The target was a Flavobacteriaceae protein containing an antitoxin Xre/MbcA/ParS-like toxin-binding domain.

Target sequence: MRKFTLSRKYFYLKYLAMTMTALMDNIPVTANPAWVIGYLNDGGFDTQHVNALKKISGANNNVLSEILGVTPKTFNAYSKDISKLKIDTKEHIILLLSLMKKGSEVFNDQEEFNEWLNSPNVFLDNKRPMEFLNTISGIKFIDSRLVAMEYGDNV

The binder was a helical minibinder of 92 residues.

Starting sequence: SIDEEFERRLEALMQKFRRKFKEVAAEQNRIMAEYQRNMAEAGEEDRAAEEREFSRKMREQRARLAEIRQEFEREGNELFEEYERALREAAQ

Predicted starting complex, target first:
């Protein structure tokens, strides 16, 4: 029988996994403006939101930095220090996380949702849904497509 | 053994805090659903009051979440320090 050995690295990794799970559990699937404004004004945003976006999206840093309108160097720094993030960038990240959560629920699988985001879509002029995520309006547009899918409409 | 004892304590700590985090998530979901219903039924003069109440309830949940995160971090660090101390004492 194999013994489980507690170590500093193992403890830290389990702590991080729990923190990430708790973070995503507490982001609403439909993040309305009142919730987002209150969350940001109360200082609820931290580096774990950036880390969650990296992990859940499966997108590399070049793609995420392009979506957020920043350089890859700037985006990489966000994981360590959020003091330079503008409030609209924090909002953008929160809305992306909310969208990721909704998509995973609609598709019943995070990987399948991520594949849909990265696949050319005939209803979007053969663009990938991911290409719309660089603006708040684009995120809202993709959200409406997910809502339509919940009602059995095709996207 | 020391490893087995602290592994059990770590698992208990994780389960305790997972329950606490899930309670906050459940409350947030209830608050959101109540808000959506109330706004669908609200007259124009009641909308501002519904927005203020929603914001107040969510602020309370965010404060609760912050407290739980701090408690989790504190108890985790204490457990880890106890584990390291036990290992050092056993090695002497």
């Amino acid at each position: 029988m194999r013994k489980f050995t507690l170590s500093r690295k193992y403890f830290y990794l389990k702590y991080l996994a729990m923190t990430m799970t708790a973070l995503m559990d507490n982001i609403p699937v439909t993040a309305n403006p009142a919730w987002v404004i209150g969350y940001l004004n109360d200082g609820g945003f931290d580096t774990q939101h950036v880390n969650a976006l990296k992990k859940i999206s499966g997108a590399n840093n070049n793609v995420l930095s392009e979506i957020l309108g920043v350089t890859p160097k700037t985006f990489n720094a966000y994981s360590k220090d959020i003091s330079k993030l503008k409030i609209d960038t924090k909002e953008h990240i929160i809305l992306l996380l909310s969208l990721m959560k909704k998509g995973s629920e609609v598709f019943n699988d995070q990987e399948e949702f991520n594949e849909w985001l990265n696949s050319p879509n005939v209803f979007l002029d053969n663009k990938r849904p991911m290409e719309f995520l660089n603006t708040i309006s684009g995120i809202k547009f993709i959200d409406s497509r997910l809502v339509a899918m919940e009602y059995g409409d095709n996207v | 053994s020391i490893d087995e004892e602290f592994e059990r304590r770590l698992e208990a700590l994780m389960q305790k805090f997972r329950r606490k985090f899930k309670e906050v998530a459940a409350e947030q979901n209830r608050i959101m659903a109540e808000y959506q219903r109330n706004m669908a039924e609200a007259g124009e003069e009641d909308r501002a009051a519904e927005e203020r109440e929603f914001s107040r309830k969510m602020r309370e949940q965010r404060a609760r979440l912050a407290e739980i995160r701090q408690e989790f971090e504190r108890e985790g660090n204490e457990l880890f320090e106890e584990y390291e101390r036990a290992l050092r004492e056993a090695a002497q």

The site on the target included a helical stretch rich in aromatic and nonpolar side chains (Phe11, Tyr12, Tyr15, Met18), followed by polar Asp25 and Asn26. It continued over a helix bearing Trp35, Gly38, Tyr39 and Asp42 into a loop with Gly43, Gly44 and Asp46. Every structure and binding outcome described here was computed, not measured.

## Step 1: L10Y

L10Y, in the binder's first helix, was predicted to leave binding about unchanged. Neither version had a reliable placement on the target, so there were no contacts to compare. The starting sequence remained the working design.

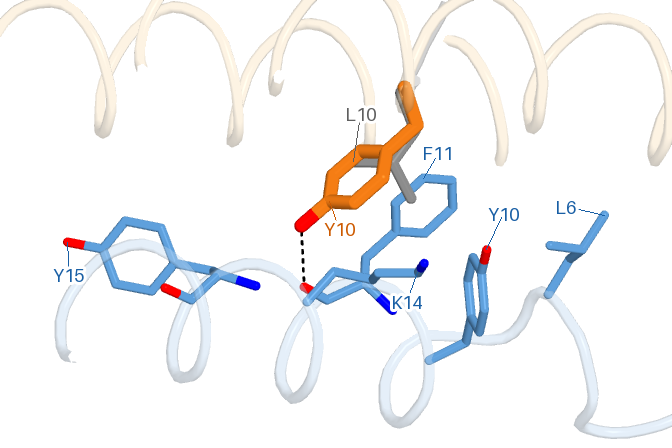
L10Y is shown with the old side chain gray, the new one orange, and target residues including Phe11, Lys14 and Tyr15 blue. Here and below, any dashes link polar atoms that lie close in one sampled model; a bond that most other predictions lack is treated as absent in the text.

## Step 2: L10F/F54Y

The predicted effect of L10F/F54Y was positive, and this became the working design. A defined binding mode emerged: Phe10 lay against target Phe11, Lys14 and Tyr15, while Tyr54, in the second helix, met target Ala34. Phenylalanine plausibly suited that aromatic patch, but neither replacement was tested alone.

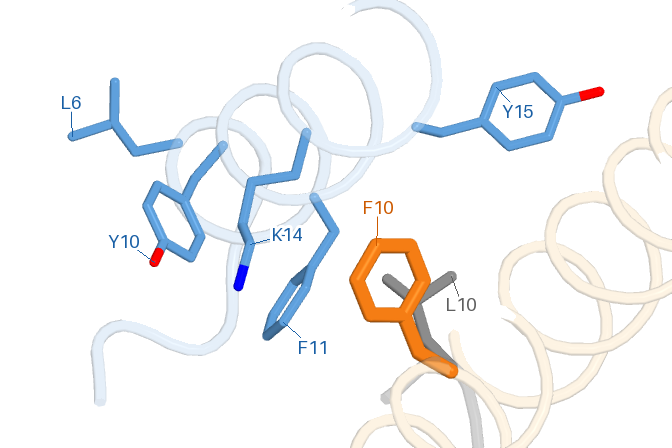
L10F is shown beside target Phe11, Lys14 and Tyr15.

## Step 3: K22H/F80H

K22H/F80H was predicted to weaken binding greatly. Lys22 in the first helix had only grazed target Asp25, whereas Phe80 in the second had rested on target Tyr12 and Tyr15. The variant could not be placed reliably, perhaps because the smaller, more polar histidine served those rings poorly.

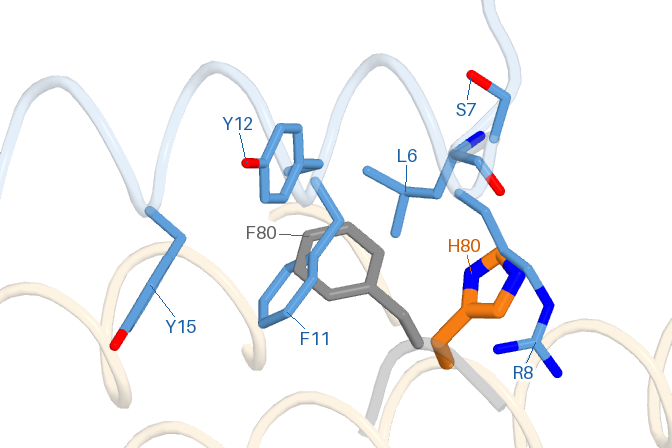
F80H is shown with target Phe11, Tyr12 and Tyr15.

## Step 4: R62F

R62F, in the second helix, was predicted to strengthen binding and was kept. Arg62 had lain against target Gly38, Tyr39 and Asp42, hydrogen-bonding to the glycine's backbone and forming a salt bridge with the aspartate. Phe62 gave up those polar bonds but kept the packing and extended it to target Trp35 and Gly43. Covering this surface apparently mattered more than pairing charges.

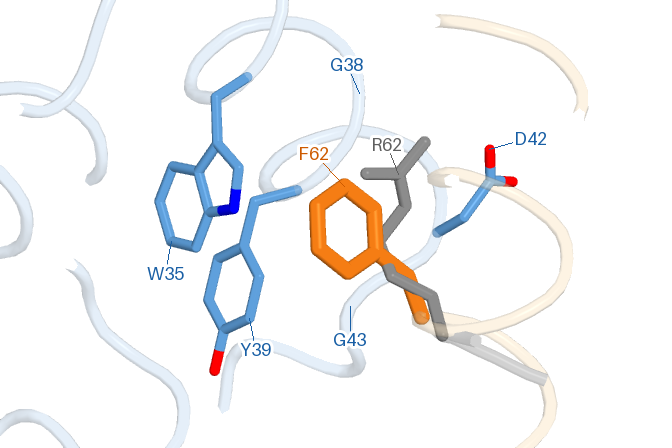
R62F is shown among target Trp35, Gly38, Tyr39, Asp42 and Gly43.

## Step 5: A66L/E84M

A66L/E84M, both in the second helix, had a strongly negative predicted effect. Ala66 had made no lasting contact, but Glu84 had formed a salt bridge with target Arg8. Methionine could not supply that charge, which may explain why no dependable complex emerged, although Leu66 may also have interfered.

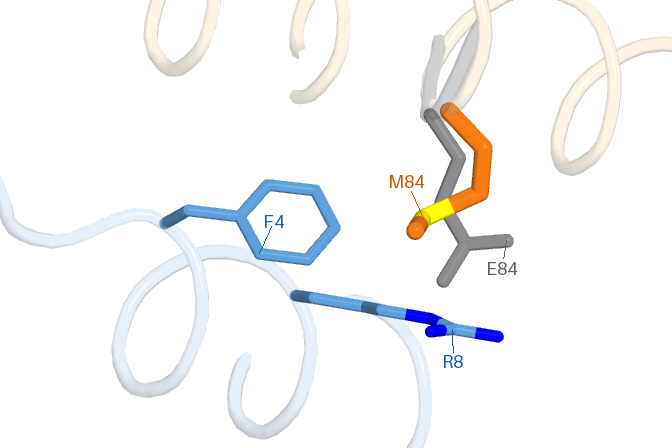
E84M is shown near target Phe4 and Arg8, with the variant overlaid on the earlier design's pose.

## Step 6: F10Y/E11R

Binding was predicted to weaken sharply with F10Y/E11R, which left no clear binding mode. Phe10 had occupied the aromatic patch, and its neighbor Glu11 had paired with target Lys14. Arginine would have set like charges together, and tyrosine added a hydroxyl to accommodate. Either could have been costly.

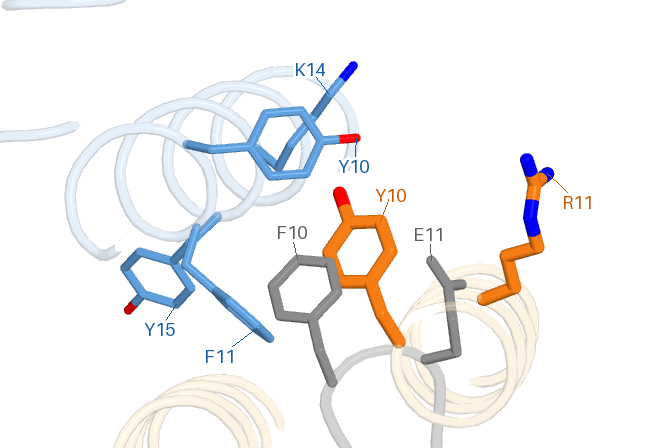
F10Y/E11R is shown with target Tyr10, Phe11, Lys14 and Tyr15.

## Step 7: F6V/F17L

For F6V/F17L, in the first helix, the predicted effect was negative. Val6 lost a light contact with target Phe11, and Leu17 met target Ala22 instead of brushing Met18. Binder Arg18, Phe21 and Phe72 also left that methionine. This loss seemingly outweighed a new salt bridge from Glu7 to target Lys14 and closer contact between Lys22 and target Asp25.

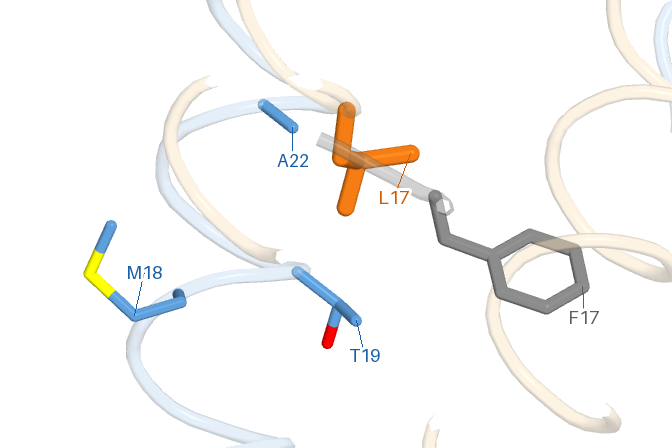
F17L is shown beside target Met18, Thr19 and Ala22.

## Step 8: R69Q/L87I

R69Q/L87I, in the second helix, was predicted to weaken binding severely, leaving the binder's position uncertain. Arg69 had hydrogen-bonded to the backbone of target Gly43 and Gly44 and paired with Asp46 in the same loop. Leu87 had no persistent contact, so the shorter, uncharged glutamine was the likelier cause.

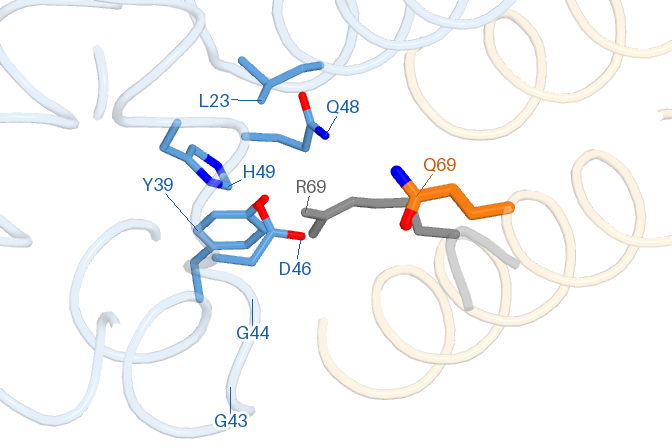
R69Q is shown with target Gly43, Gly44 and Asp46.

## Step 9: A25L/Y83M

A large negative effect was predicted for A25L/Y83M. Ala25 in the first helix had skimmed target Asp25 and Asn26, and Tyr83 in the second had just reached target Ser7. These faint contacts did not readily explain why the binding mode was lost, though leucine may have crowded the interface.

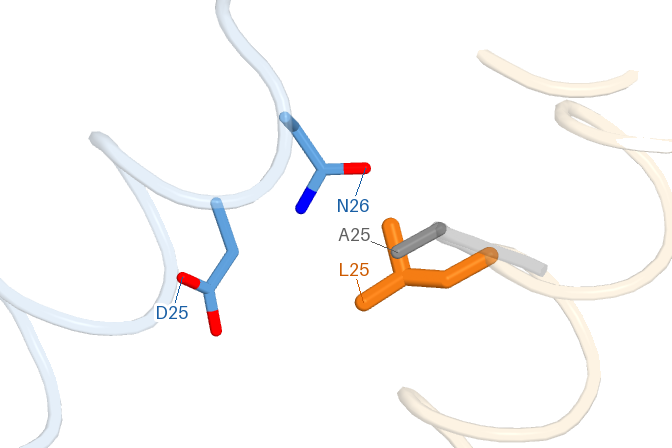
A25L is shown near target Asp25 and Asn26, with the variant overlaid on the earlier design's pose.

## Step 10: F62K

F62K was predicted to weaken binding greatly. The ring that had covered the target surface around Trp35 and Tyr39 was gone, and no reliable placement remained. Since arginine had been tolerated here, charge alone was an unlikely reason. The surface probably preferred a flat group, which phenylalanine and arginine offered and lysine lacked.

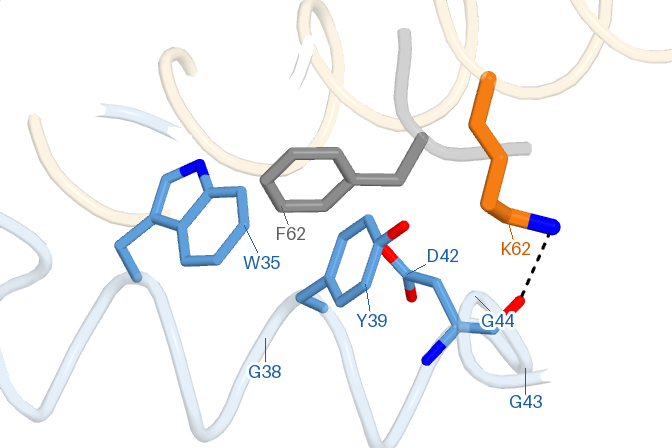
F62K is shown among target Trp35, Gly38, Tyr39 and Asp42.

## Step 11: A25Y

The predicted effect of A25Y was strongly negative. Alanine had fitted beside target Asp25 and Asn26, whereas tyrosine gave no well-defined complex. This single replacement suggested limited room: a lightly contacting residue need not have space to grow.

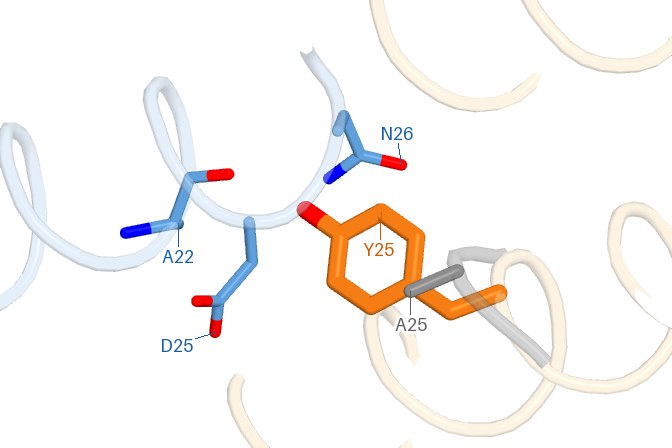
A25Y is shown near target Ala22, Asp25 and Asn26, with the variant overlaid on the earlier design's pose.

## Step 12: L65D

L65D, in the second helix, was predicted to weaken binding sharply. Leu65 had leaned on target Asn26, and with aspartate the binder found no settled position. Partly burying a charge, and so stripping it of water, was a plausible penalty.

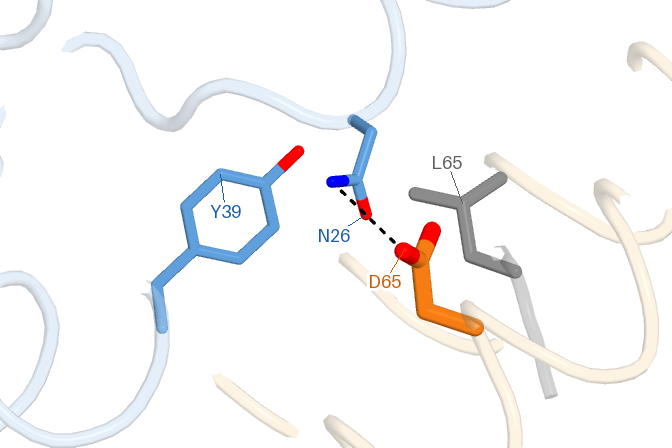
L65D is shown with target Asn26 and Tyr39.

## Step 13: R59N/L87W

R59N/L87W had a large negative predicted effect and gave no trustworthy placement. Arg59, in the second helix, had formed a salt bridge with target Asp42, while Leu87 had lacked a regular partner. The lost charge, the bulky tryptophan or both could have been responsible.

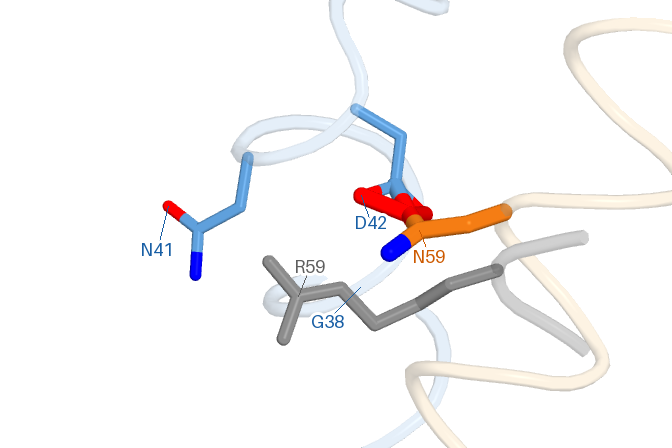
R59N is shown beside target Gly38, Asn41 and Asp42.

## Step 14: F17W/G76M

F17W/G76M was predicted to strengthen binding and entered the working design. Trp17, like the phenylalanine before it, only brushed target Met18. In the second helix, Met76 packed against target Tyr15, which glycine had scarcely reached, while Phe62 lost touch with target Gly43. Filling the space beside the tyrosine was a likely benefit, though it was not isolated.

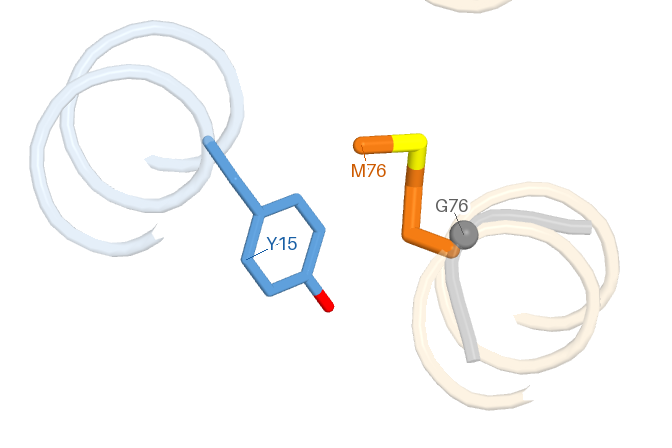
G76M is shown next to target Tyr15.

## Step 15: R69H/F80Y

For R69H/F80Y, the predicted effect was strongly negative, and the binder shifted. Arg69 had bonded to target Gly43, Gly44, Asp46 and Gln48, but His69 merely grazed target Tyr15 and Thr19. Tyr80 retained target Arg8 and Phe11 while losing Tyr12 and Tyr15. The first helix gained contacts around target Asp25 but loosened on the aromatic patch. Histidine probably lacked the reach and charge to hold the loop, though the new hydroxyl may also have mattered.

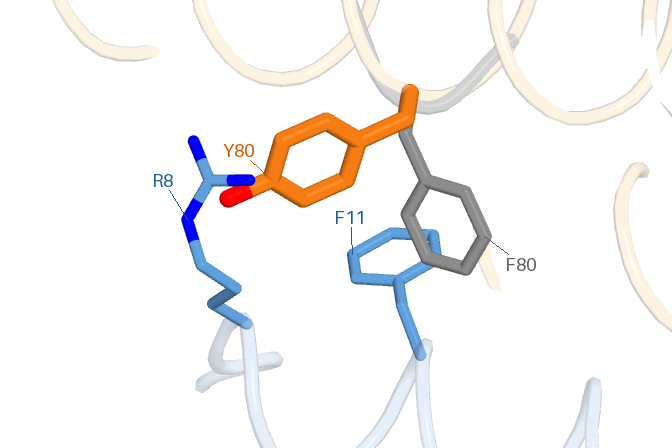
F80Y is shown with target Arg8 and Phe11, with the old binder overlaid on the new pose.

## Step 16: F6Q/L65G

Binding was predicted to weaken greatly with F6Q/L65G. Phe6 had rested on target Phe11 and Leu65 on target Asn26, and no clear binding mode survived their replacement. Both changes removed nonpolar surface, and glycine may also have destabilized the second helix.

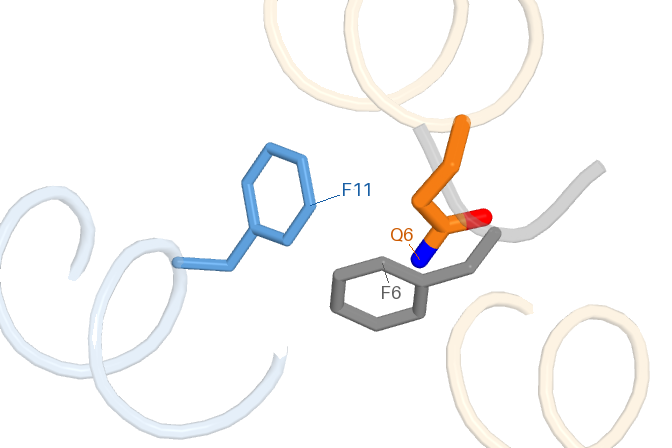
F6Q is shown beside target Phe11.

## Step 17: E51T/A66R

E51T/A66R, in the second helix, had a positive predicted effect and was carried forward. Thr51 lightly met target Ala34, where glutamate had made no lasting contact. Ala66 had only skimmed the target, whereas Arg66 lay against its Asp42 and Gly44 and hydrogen-bonded to the aspartate's backbone. Phe62 also regained target Gly43. Arginine's reach may have helped, but the gain belonged to the pair.

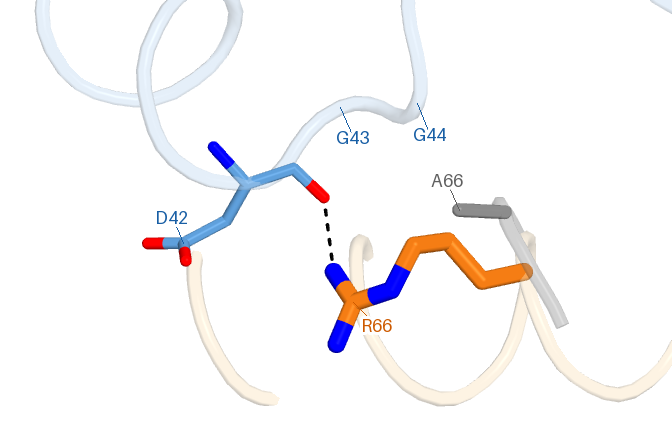
A66R is shown with target Asp42, Gly43 and Gly44.

## Step 18: F10L/R66N

The predicted effect of F10L/R66N was roughly neutral, so the working design stayed. Leu10 contacted target Tyr10 and Phe11, giving up Lys14 and Tyr15. Asn66 kept the backbone hydrogen bond to target Asp42 without arginine's packing. Other first-helix contacts with the aromatic patch were lost, perhaps offset by gains such as a salt bridge from Arg18 to target Asp25 and packing of Met58 on target Trp35.

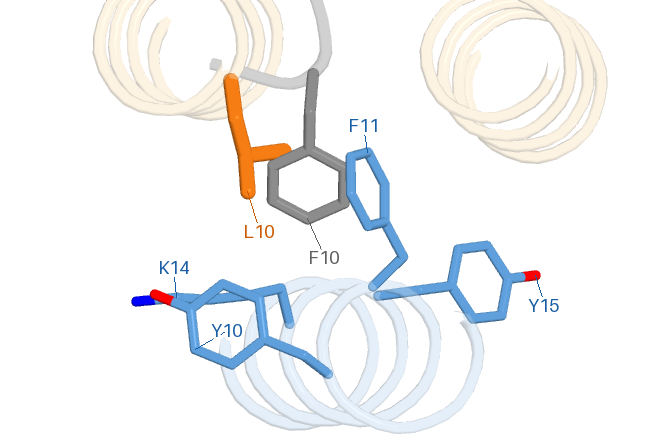
F10L is shown among target Tyr10, Phe11, Lys14 and Tyr15.

## What the predictions favored

The best design came from step 17. It carried L10F/F17W/E51T/F54Y/R62F/A66R/G76M and was predicted to bind far better than the start.

Final sequence: SIDEEFERRFEALMQKWRRKFKEVAAEQNRIMAEYQRNMAEAGEEDRAAETREYSRKMREQFARLREIRQEFEREMNELFEEYERALREAAQ

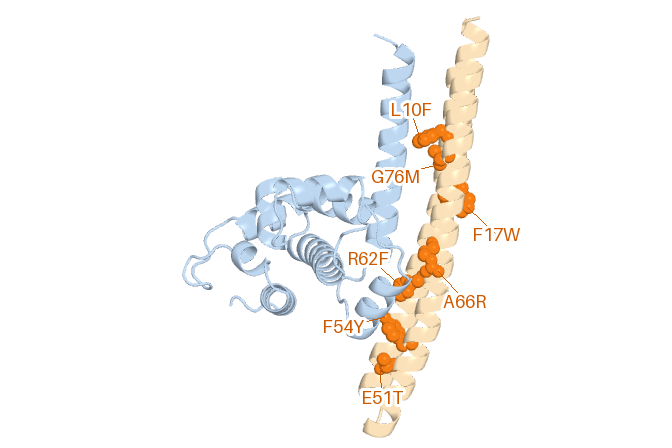
The final complex is shown with the target pale blue, the binder pale orange, and side chains that differ from the start as orange spheres.

The predictions favored nonpolar cover over target Phe11, Tyr12, Tyr15 and Met18, supplied by binder Phe6, Phe10, Met14, Phe21, Phe72, Met76 and Phe80. They also favored a flat side chain at binder position 62, with phenylalanine the best tried, against target Trp35 and Tyr39. Between these patches, small Ala25 and nonpolar Leu65 suited the space around target Asn26.

Complementary charges surrounded this packing: binder Glu11 and Glu84 met target Lys14 and Arg8, while binder Lys22, Arg59 and Arg69 met target Asp25, Asp42 and Asp46. Binder positions 10 and 66 allowed some latitude, together accepting leucine and a hydrogen-bonding asparagine.

The clearest things to avoid in the binder were a bulky ring at 25, lysine at 62 and aspartate at 65. Paired replacements also argued, less directly, against breaking the salt bridges, shrinking Phe6 or making Phe80 more polar.